A glutamate on a helix, flanked by loops bearing both acidic and aliphatic side chains, distinguished the site examined here. The target was a lipocalin-like domain-containing protein from Cytophagales, and the binder a 115-residue nanobody. All structures and binding outcomes were computed; none was measured.

Target sequence: MKKTVLYLSIALALVFAQACNKGNNDPGPQGSTTNPTLLKTWKASAVLEGNLDITSEFSNYRITFSESGSNKTFILVDRQGVSTTGTWSISTDETKITLDVTGGATISLAGVSIGTNQLKYTADEVGKTGQVTLSFTLVPA

Starting nanobody: QVQLVESGGGLVQAGGSLRLSCAASGFTISGGTAAWYRQAPGKEREWVAAISASGGTTKYADSVKGRFTISRDNAKNTVYLQMNSLKPEDTAVYYCYVYAGKEYWGQGTQVTVSA

Computed backbone of the complex, before any changes:
Amino acid sequence: MKKTVLYLSIALALVFAQACNKGNNDPGPQGSTTNPTLLKTWKASAVLEGNLDITSEFSNYRITFSESGSNKTFILVDRQGVSTTGTWSISTDETKITLDVTGGATISLAGVSIGTNQLKYTADEVGKTGQVTLSFTLVPA
Amino acid sequence: QVQLVESGGGLVQAGGSLRLSCAASGFTISGGTAAWYRQAPGKEREWVAAISASGGTTKYADSVKGRFTISRDNAKNTVYLQMNSLKPEDTAVYYCYVYAGKEYWGQGTQVTVSA
């Protein structure tokens, strides 16, 4: 399988999520209770830096969540069009997603909200002093 | 010490140009949103322009669109405001602003546009 390696700069690591839509009342292993709505490719619909709308910088941005058995993988295409792959995990309450990039880096998505036609989260840009937090609103690609 | 220092202000005739610079020291602006504000005599401070941390997105107040350009050079830790086609109503103290985890304000630089 051909992979394009990407370094995505996100500076904040938080892990919690909202409730799953599948009606699972016992938060089980994250792989076995994944909200199937999440398992698709998402594109940026809105990206905010504070109150500044920077959506136009994110036309290439894509994130794909996949699951096969216990194997949870992601593909993230950053605003520059560079791909990163690895594994993902989600908190029991589905408010936080952790992306474990192949090669050891960790990217944290906070404030996660999974809806049928909308995925929201916040993340910081890695490698930037001052840690500007970005607010993402994504829609199915 | 931590500070933003504006420069490049002065007296210019209407229709002229000035370029303001805002140099940061004691912190790095590359992860922060930057903006310019101004305060004219007898008026409240008003927002003029903003630029995203990457420099890829800019936004302007209606009164300056097409005449002013905000830019940044993150390697030089500096924010700029190019002011063209200046009008007497642009006369104000201009303040640099950066949000990078907290708010940073410059001391201001005077711009005076004579008729």

Numbering is sequential along each chain, not by an antibody scheme. Initially, the nanobody's Ser52, Ser54 and Thr57 (CDR2) hydrogen-bonded to that glutamate, target Glu57. Its Thr33 (CDR1) and Ala53 backbone bonded to target Glu49, while its Thr57 rested against target Leu52 and Ile54, and its Lys59 against Leu52. The starting design served as the first lead.

## Variant 1

Ser30Arg + Ser52Ala + Gly56Asp had a strongly unfavorable predicted effect on binding. No reliable pose emerged. Alanine removed a hydroxyl that had bonded to target Glu57, and aspartate brought negative charge near the same carboxylate; either may have contributed.

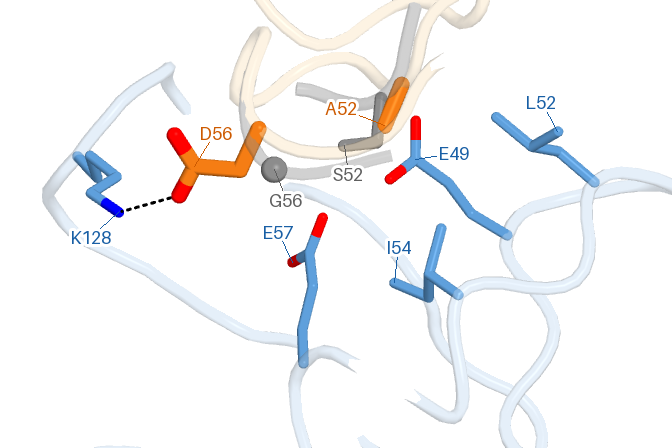
Ser52Ala and Gly56Asp near target Glu57, with old side chains gray, new ones orange and target residues blue. Each close-up shows one of several predicted models, with close polar atoms joined by dashes; the text follows the consensus of the predictions, so the two can differ.

## Variant 2

For Thr28Ser + Ser54Asp + Thr57Ser, the computed verdict was highly unfavorable. The binder could not be placed confidently. Aspartate replaced a hydrogen-bond donor to target Glu57 with a like charge, while serine lacked the threonine methyl that probably aided packing against target Leu52 and Ile54.

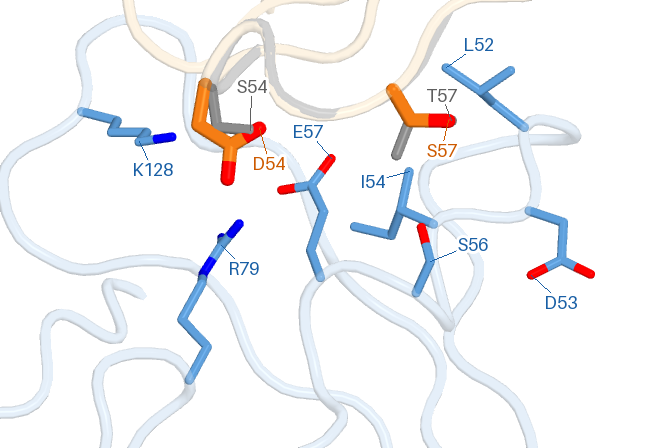
Thr57Ser and Ser54Asp on the earlier pose, near target Ile54 and Glu57.

## Variant 3

Once Gly31Asp + Thr33Asp + Gly101Ser was introduced, the binder was predicted to bind far more loosely. Its position became uncertain. Thr33 had hydrogen-bonded to target Glu49, which an aspartate would be expected to repel; both glycines had only grazed the target.

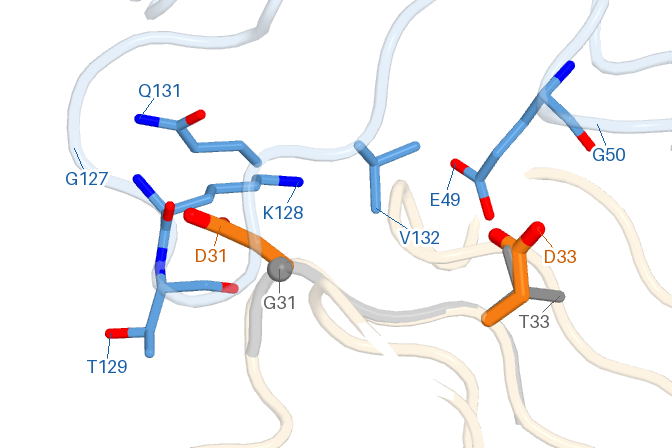
Thr33Asp and Gly31Asp on the earlier pose, near target Glu49 and Val132.

## Variant 4

With Gly32Glu + Thr33Leu + Gly56Lys, the modelled binder held the target much less firmly. No dependable pose was found. Leucine could not reproduce the Thr33 hydrogen bond to target Glu49, and glutamate added bulk and charge where Gly32 had brushed target Val132.

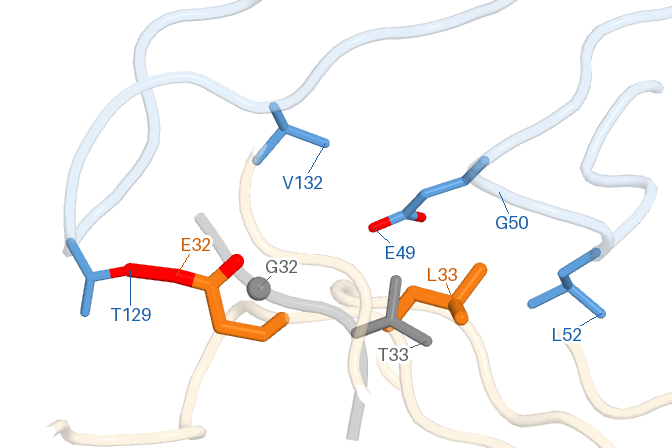
Thr33Leu and Gly32Glu near target Glu49, Leu52 and Val132.

## Variant 5

The predicted effect of Ser52Asp + Ser54Gly + Gly101Val was sharply unfavorable. Two hydroxyls that had bonded to target Glu57 disappeared together, one replaced by an acid, which plausibly explains why the complex had no well-defined arrangement.

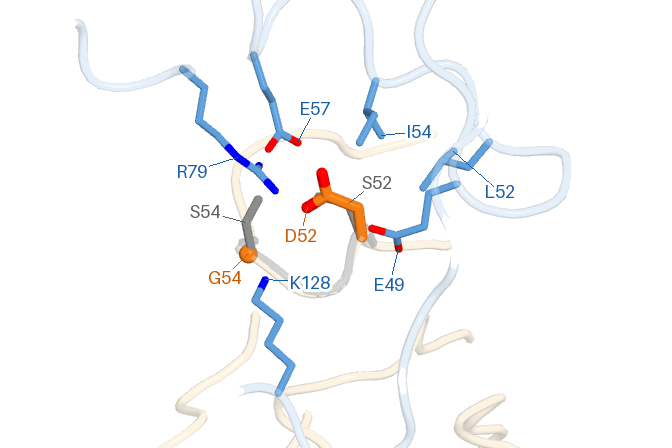
Ser52Asp and Ser54Gly on the earlier pose, near target Glu57.

## Variant 6

Turning to Ser30Gly + Gly56His + Lys59Tyr, the computed verdict was very unfavorable. The pose was again uncertain. Lys59 had lain against target Leu52, whereas the other two residues made only glancing contact. These contacts offered no clear explanation.

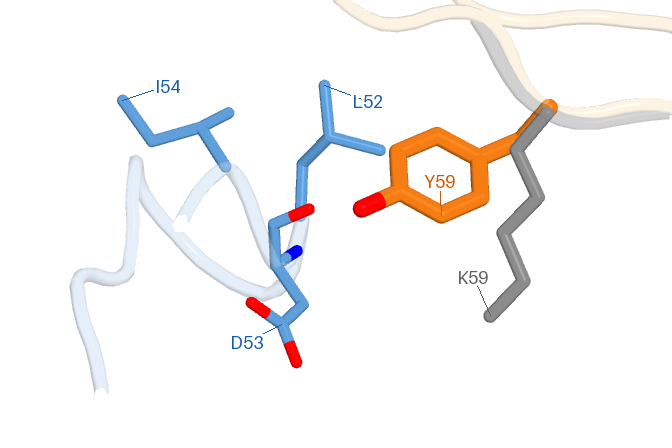
Lys59Tyr on the earlier pose, near target Leu52, Asp53 and Ile54.

## Variant 7

After Thr28Ser + Ser30Leu + Ala100Thr, the binder was predicted to bind more tightly. The new residues contributed little direct contact: Ser28 had no steady partner, Leu30 grazed target Gly130, and Thr100 (CDR3) grazed target Val132. However, the pose shifted. The binder's Gly31 gained a backbone-to-backbone hydrogen bond with Val132, and its Tyr99 packed against that valine, although its Thr57 lost contact with target Leu52. The benefit thus seemed indirect and could not be assigned to one substitution. This variant became the current lead.

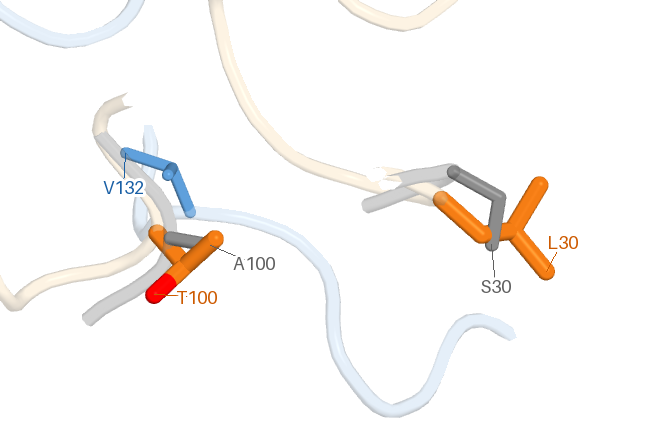
Ser30Leu and Ala100Thr near target Val132, with the old binder laid onto the new pose.

## Variant 8

With Thr33Phe + Gly56Arg + Thr100Asp, the modelled binder held the target more firmly. Phe33 exchanged threonine's hydrogen bonds to target Glu49 for packing against it, and retained contact with target Leu52. Where glycine had scarcely reached target Glu57, Arg56 lay along it and formed a salt bridge, despite the nearby positive charge of target Arg79. Asp100 still only grazed target Val132, and the binder's Tyr99 left that valine as the pose shifted. The aromatic packing and ion pair were plausible sources of the gain, though neither was tested alone. All three substitutions were carried into the new lead.

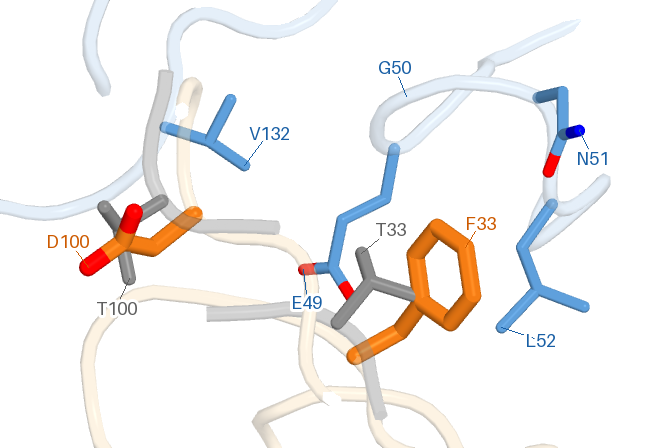
Thr33Phe and Thr100Asp near target Glu49, Leu52 and Val132.

## Variant 9

Gly32Asn + Phe33Met + Arg56Lys had a markedly unfavorable predicted effect relative to this lead. Met33 preserved packing on target Glu49 and Leu52 and added a backbone hydrogen bond to Glu49. However, Lys56 touched target Glu57 without a salt bridge, and both Asn32's light contact and Gly31's backbone bond with target Val132 were missing. Positive charge alone apparently did not guarantee the ion pair.

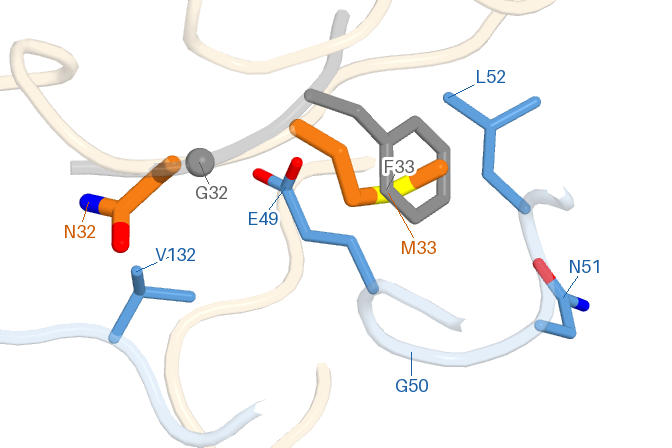
Phe33Met and Gly32Asn near target Glu49, Leu52 and Val132.

## Variant 10

For Leu30Ser + Ala53Ser + Arg56Asp, the computed verdict was strongly unfavorable. Ser30 gained contact with target Thr129, and Ser53 an extra hydrogen bond to target Glu49. These gains were probably outweighed as Asp56 turned the salt bridge with target Glu57 into a like-charge encounter and the shifted pose lost the bond between binder Gly31 and target Val132.

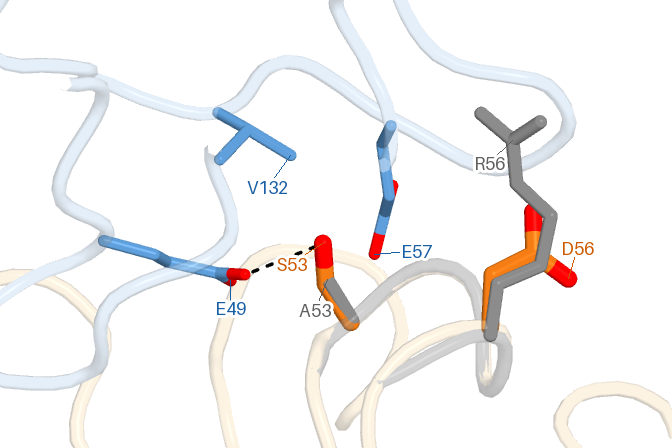
Arg56Asp and Ala53Ser near target Glu49 and Glu57, with the old binder laid onto the new pose.

## Variant 11

Once Ser52Leu + Arg56Trp + Thr57Val was introduced, predicted binding became far looser. No credible pose remained. Three polar partners of target Glu57 had become hydrophobic, presumably leaving its carboxylate poorly satisfied.

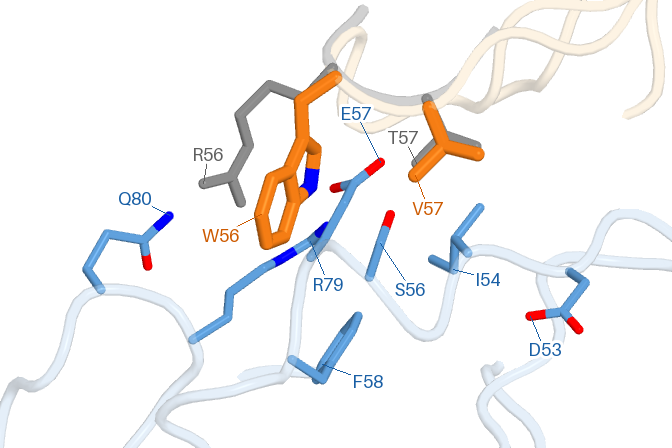
Arg56Trp and Thr57Val on the earlier pose, near target Ile54, Glu57 and Arg79.

## Variant 12

With Gly31Thr + Ser54Arg + Gly101Ile, the modelled binder held the target less firmly. It adopted a different pose, in which Arg54 hydrogen-bonded to target Asn25 and Asp26 instead of Glu57. Thr31 lost glycine's backbone bond to target Val132 and merely brushed target Pro27, while Ile101 grazed target Thr41. The larger side chains may not have fitted the original site.

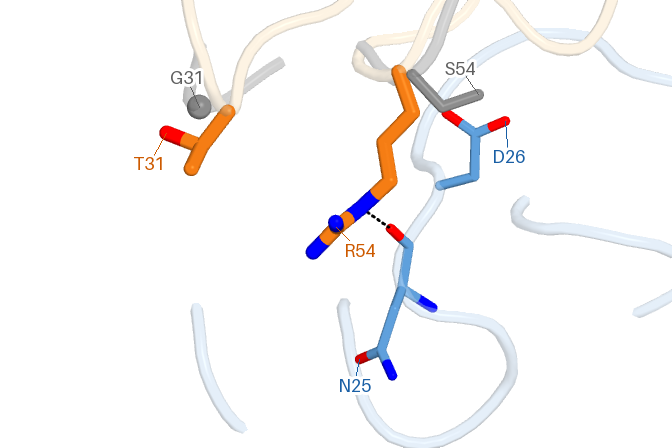
Ser54Arg and Gly31Thr near target Asn25 and Asp26, with the old binder laid onto the new pose.

## Variant 13

The predicted effect of Ser52Lys + Ala53Val + Gly101Arg was severely unfavorable. The binder had no settled placement. Although lysine complemented target Glu57 in charge, it was perhaps too long to replace serine's hydrogen bond, and valine may have crowded the binder's backbone bond to target Glu49.

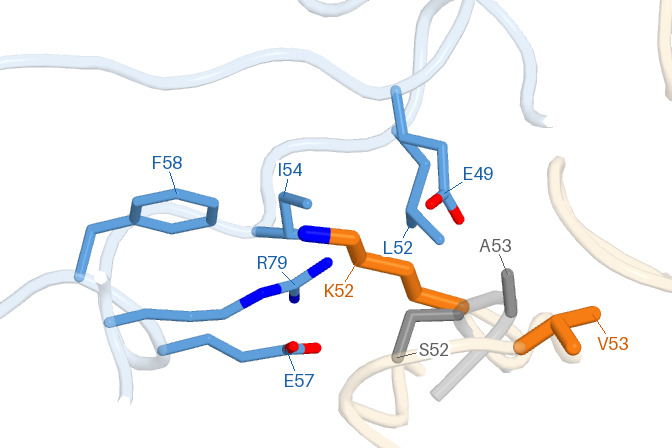
Ser52Lys and Ala53Val on the earlier pose, near target Glu49 and Glu57.

## Variant 14

As for Gly32Arg + Ser52Glu + Tyr99Asp, the computed verdict was highly unfavorable. The pose could not be trusted. Glutamate replaced a donor to target Glu57, aspartate removed the ring that rested on target Gly50 in the lead, and arginine added bulk near target Glu49 and Val132.

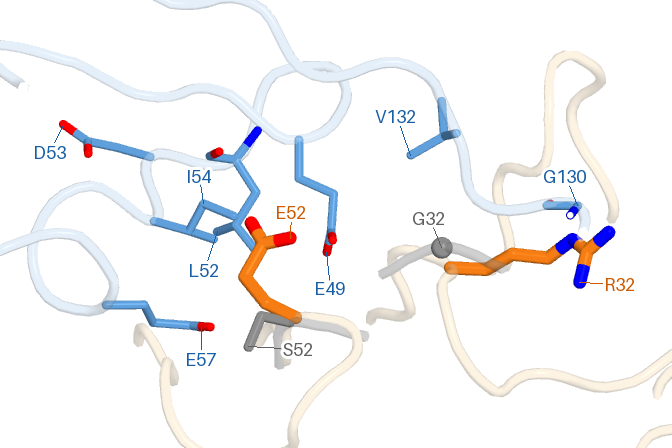
Ser52Glu and Gly32Arg on the earlier pose, near target Glu49, Glu57 and Val132.

## Variant 15

After Arg56Ile + Tyr99Arg + Gly101Ser, the binder was expected to bind much more loosely. Ile56 still lay against target Glu57 but could not form a salt bridge. Arg99 only skimmed target Gly50 and Asn51, and Ser101 lost glycine's slight contact with target Val132. Losing the ion pair and aromatic packing probably outweighed any relief from repulsion by target Arg79.

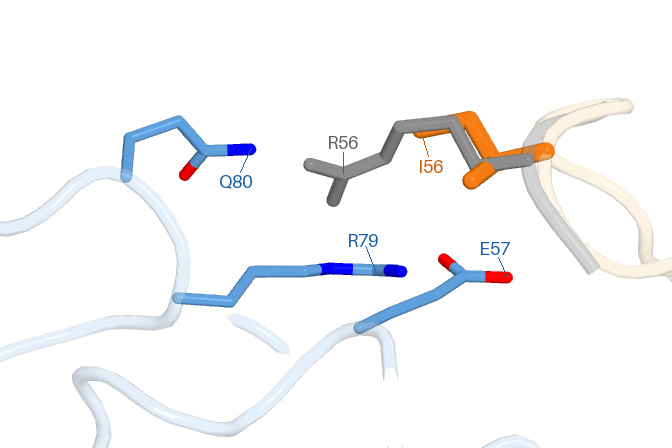
Arg56Ile near target Glu57, Arg79 and Gln80.

## Variant 16

With Phe33Thr + Arg56Gly + Thr57Asp, the modelled binder held the target far less firmly. No convincing pose was obtained. Two reversions removed the phenyl ring and salt bridge, while aspartate replaced a threonine that had packed on target Ile54 and bonded to target Glu57. Since Thr33 and Gly56 had supported a pose in earlier leads, the new acid was the likeliest cause of its loss.

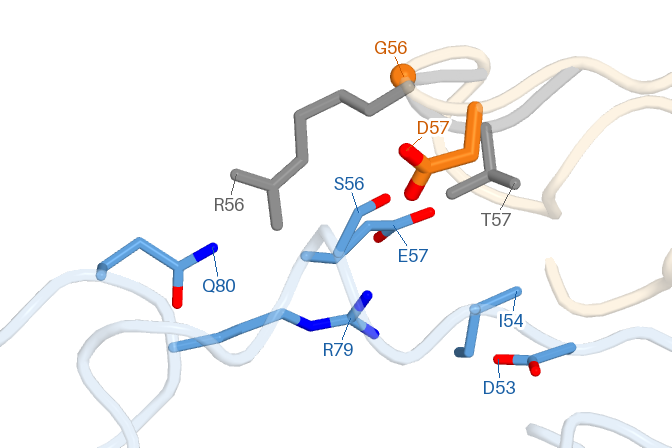
Thr57Asp and Arg56Gly on the earlier pose, near target Ile54 and Glu57.

## Requirements of the site

Variant 8 was the best design overall, with a confidently modelled interface and predicted binding far better than at the start. It carried Thr28Ser + Ser30Leu + Thr33Phe + Gly56Arg + Ala100Asp.

Final nanobody: QVQLVESGGGLVQAGGSLRLSCAASGFSILGGFAAWYRQAPGKEREWVAAISASGRTTKYADSVKGRFTISRDNAKNTVYLQMNSLKPEDTAVYYCYVYDGKEYWGQGTQVTVSA

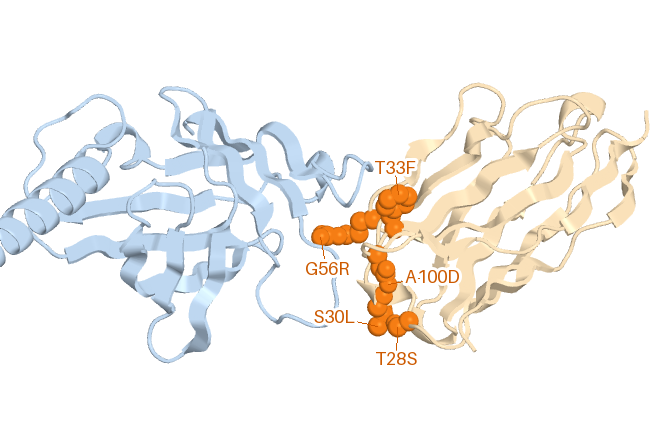
The final complex, with the target pale blue, the binder pale orange and side chains that differ from the start as orange spheres.

Because substitutions were always combined, individual preferences remained inferences. The predictions favored surrounding target Glu57 with small hydroxyl side chains at binder positions 52, 54 and 57, the last a threonine that also packed on target Ile54, together with a salt-bridging arginine at binder position 56. They favored aromatic residues at binder position 33, against target Glu49 and Leu52, and at 99, against target Gly50. Small residues at binder positions 31 and 53 accompanied the backbone bonds to target Val132 and Glu49, respectively.

The predictions argued against acids facing either target glutamate, hydrophobic or long replacements for the CDR2 hydroxyls, and larger residues at binder glycines 31, 32 and 101. Added contacts elsewhere did not compensate when the salt bridge to target Glu57 and the backbone bond to target Val132 were lost.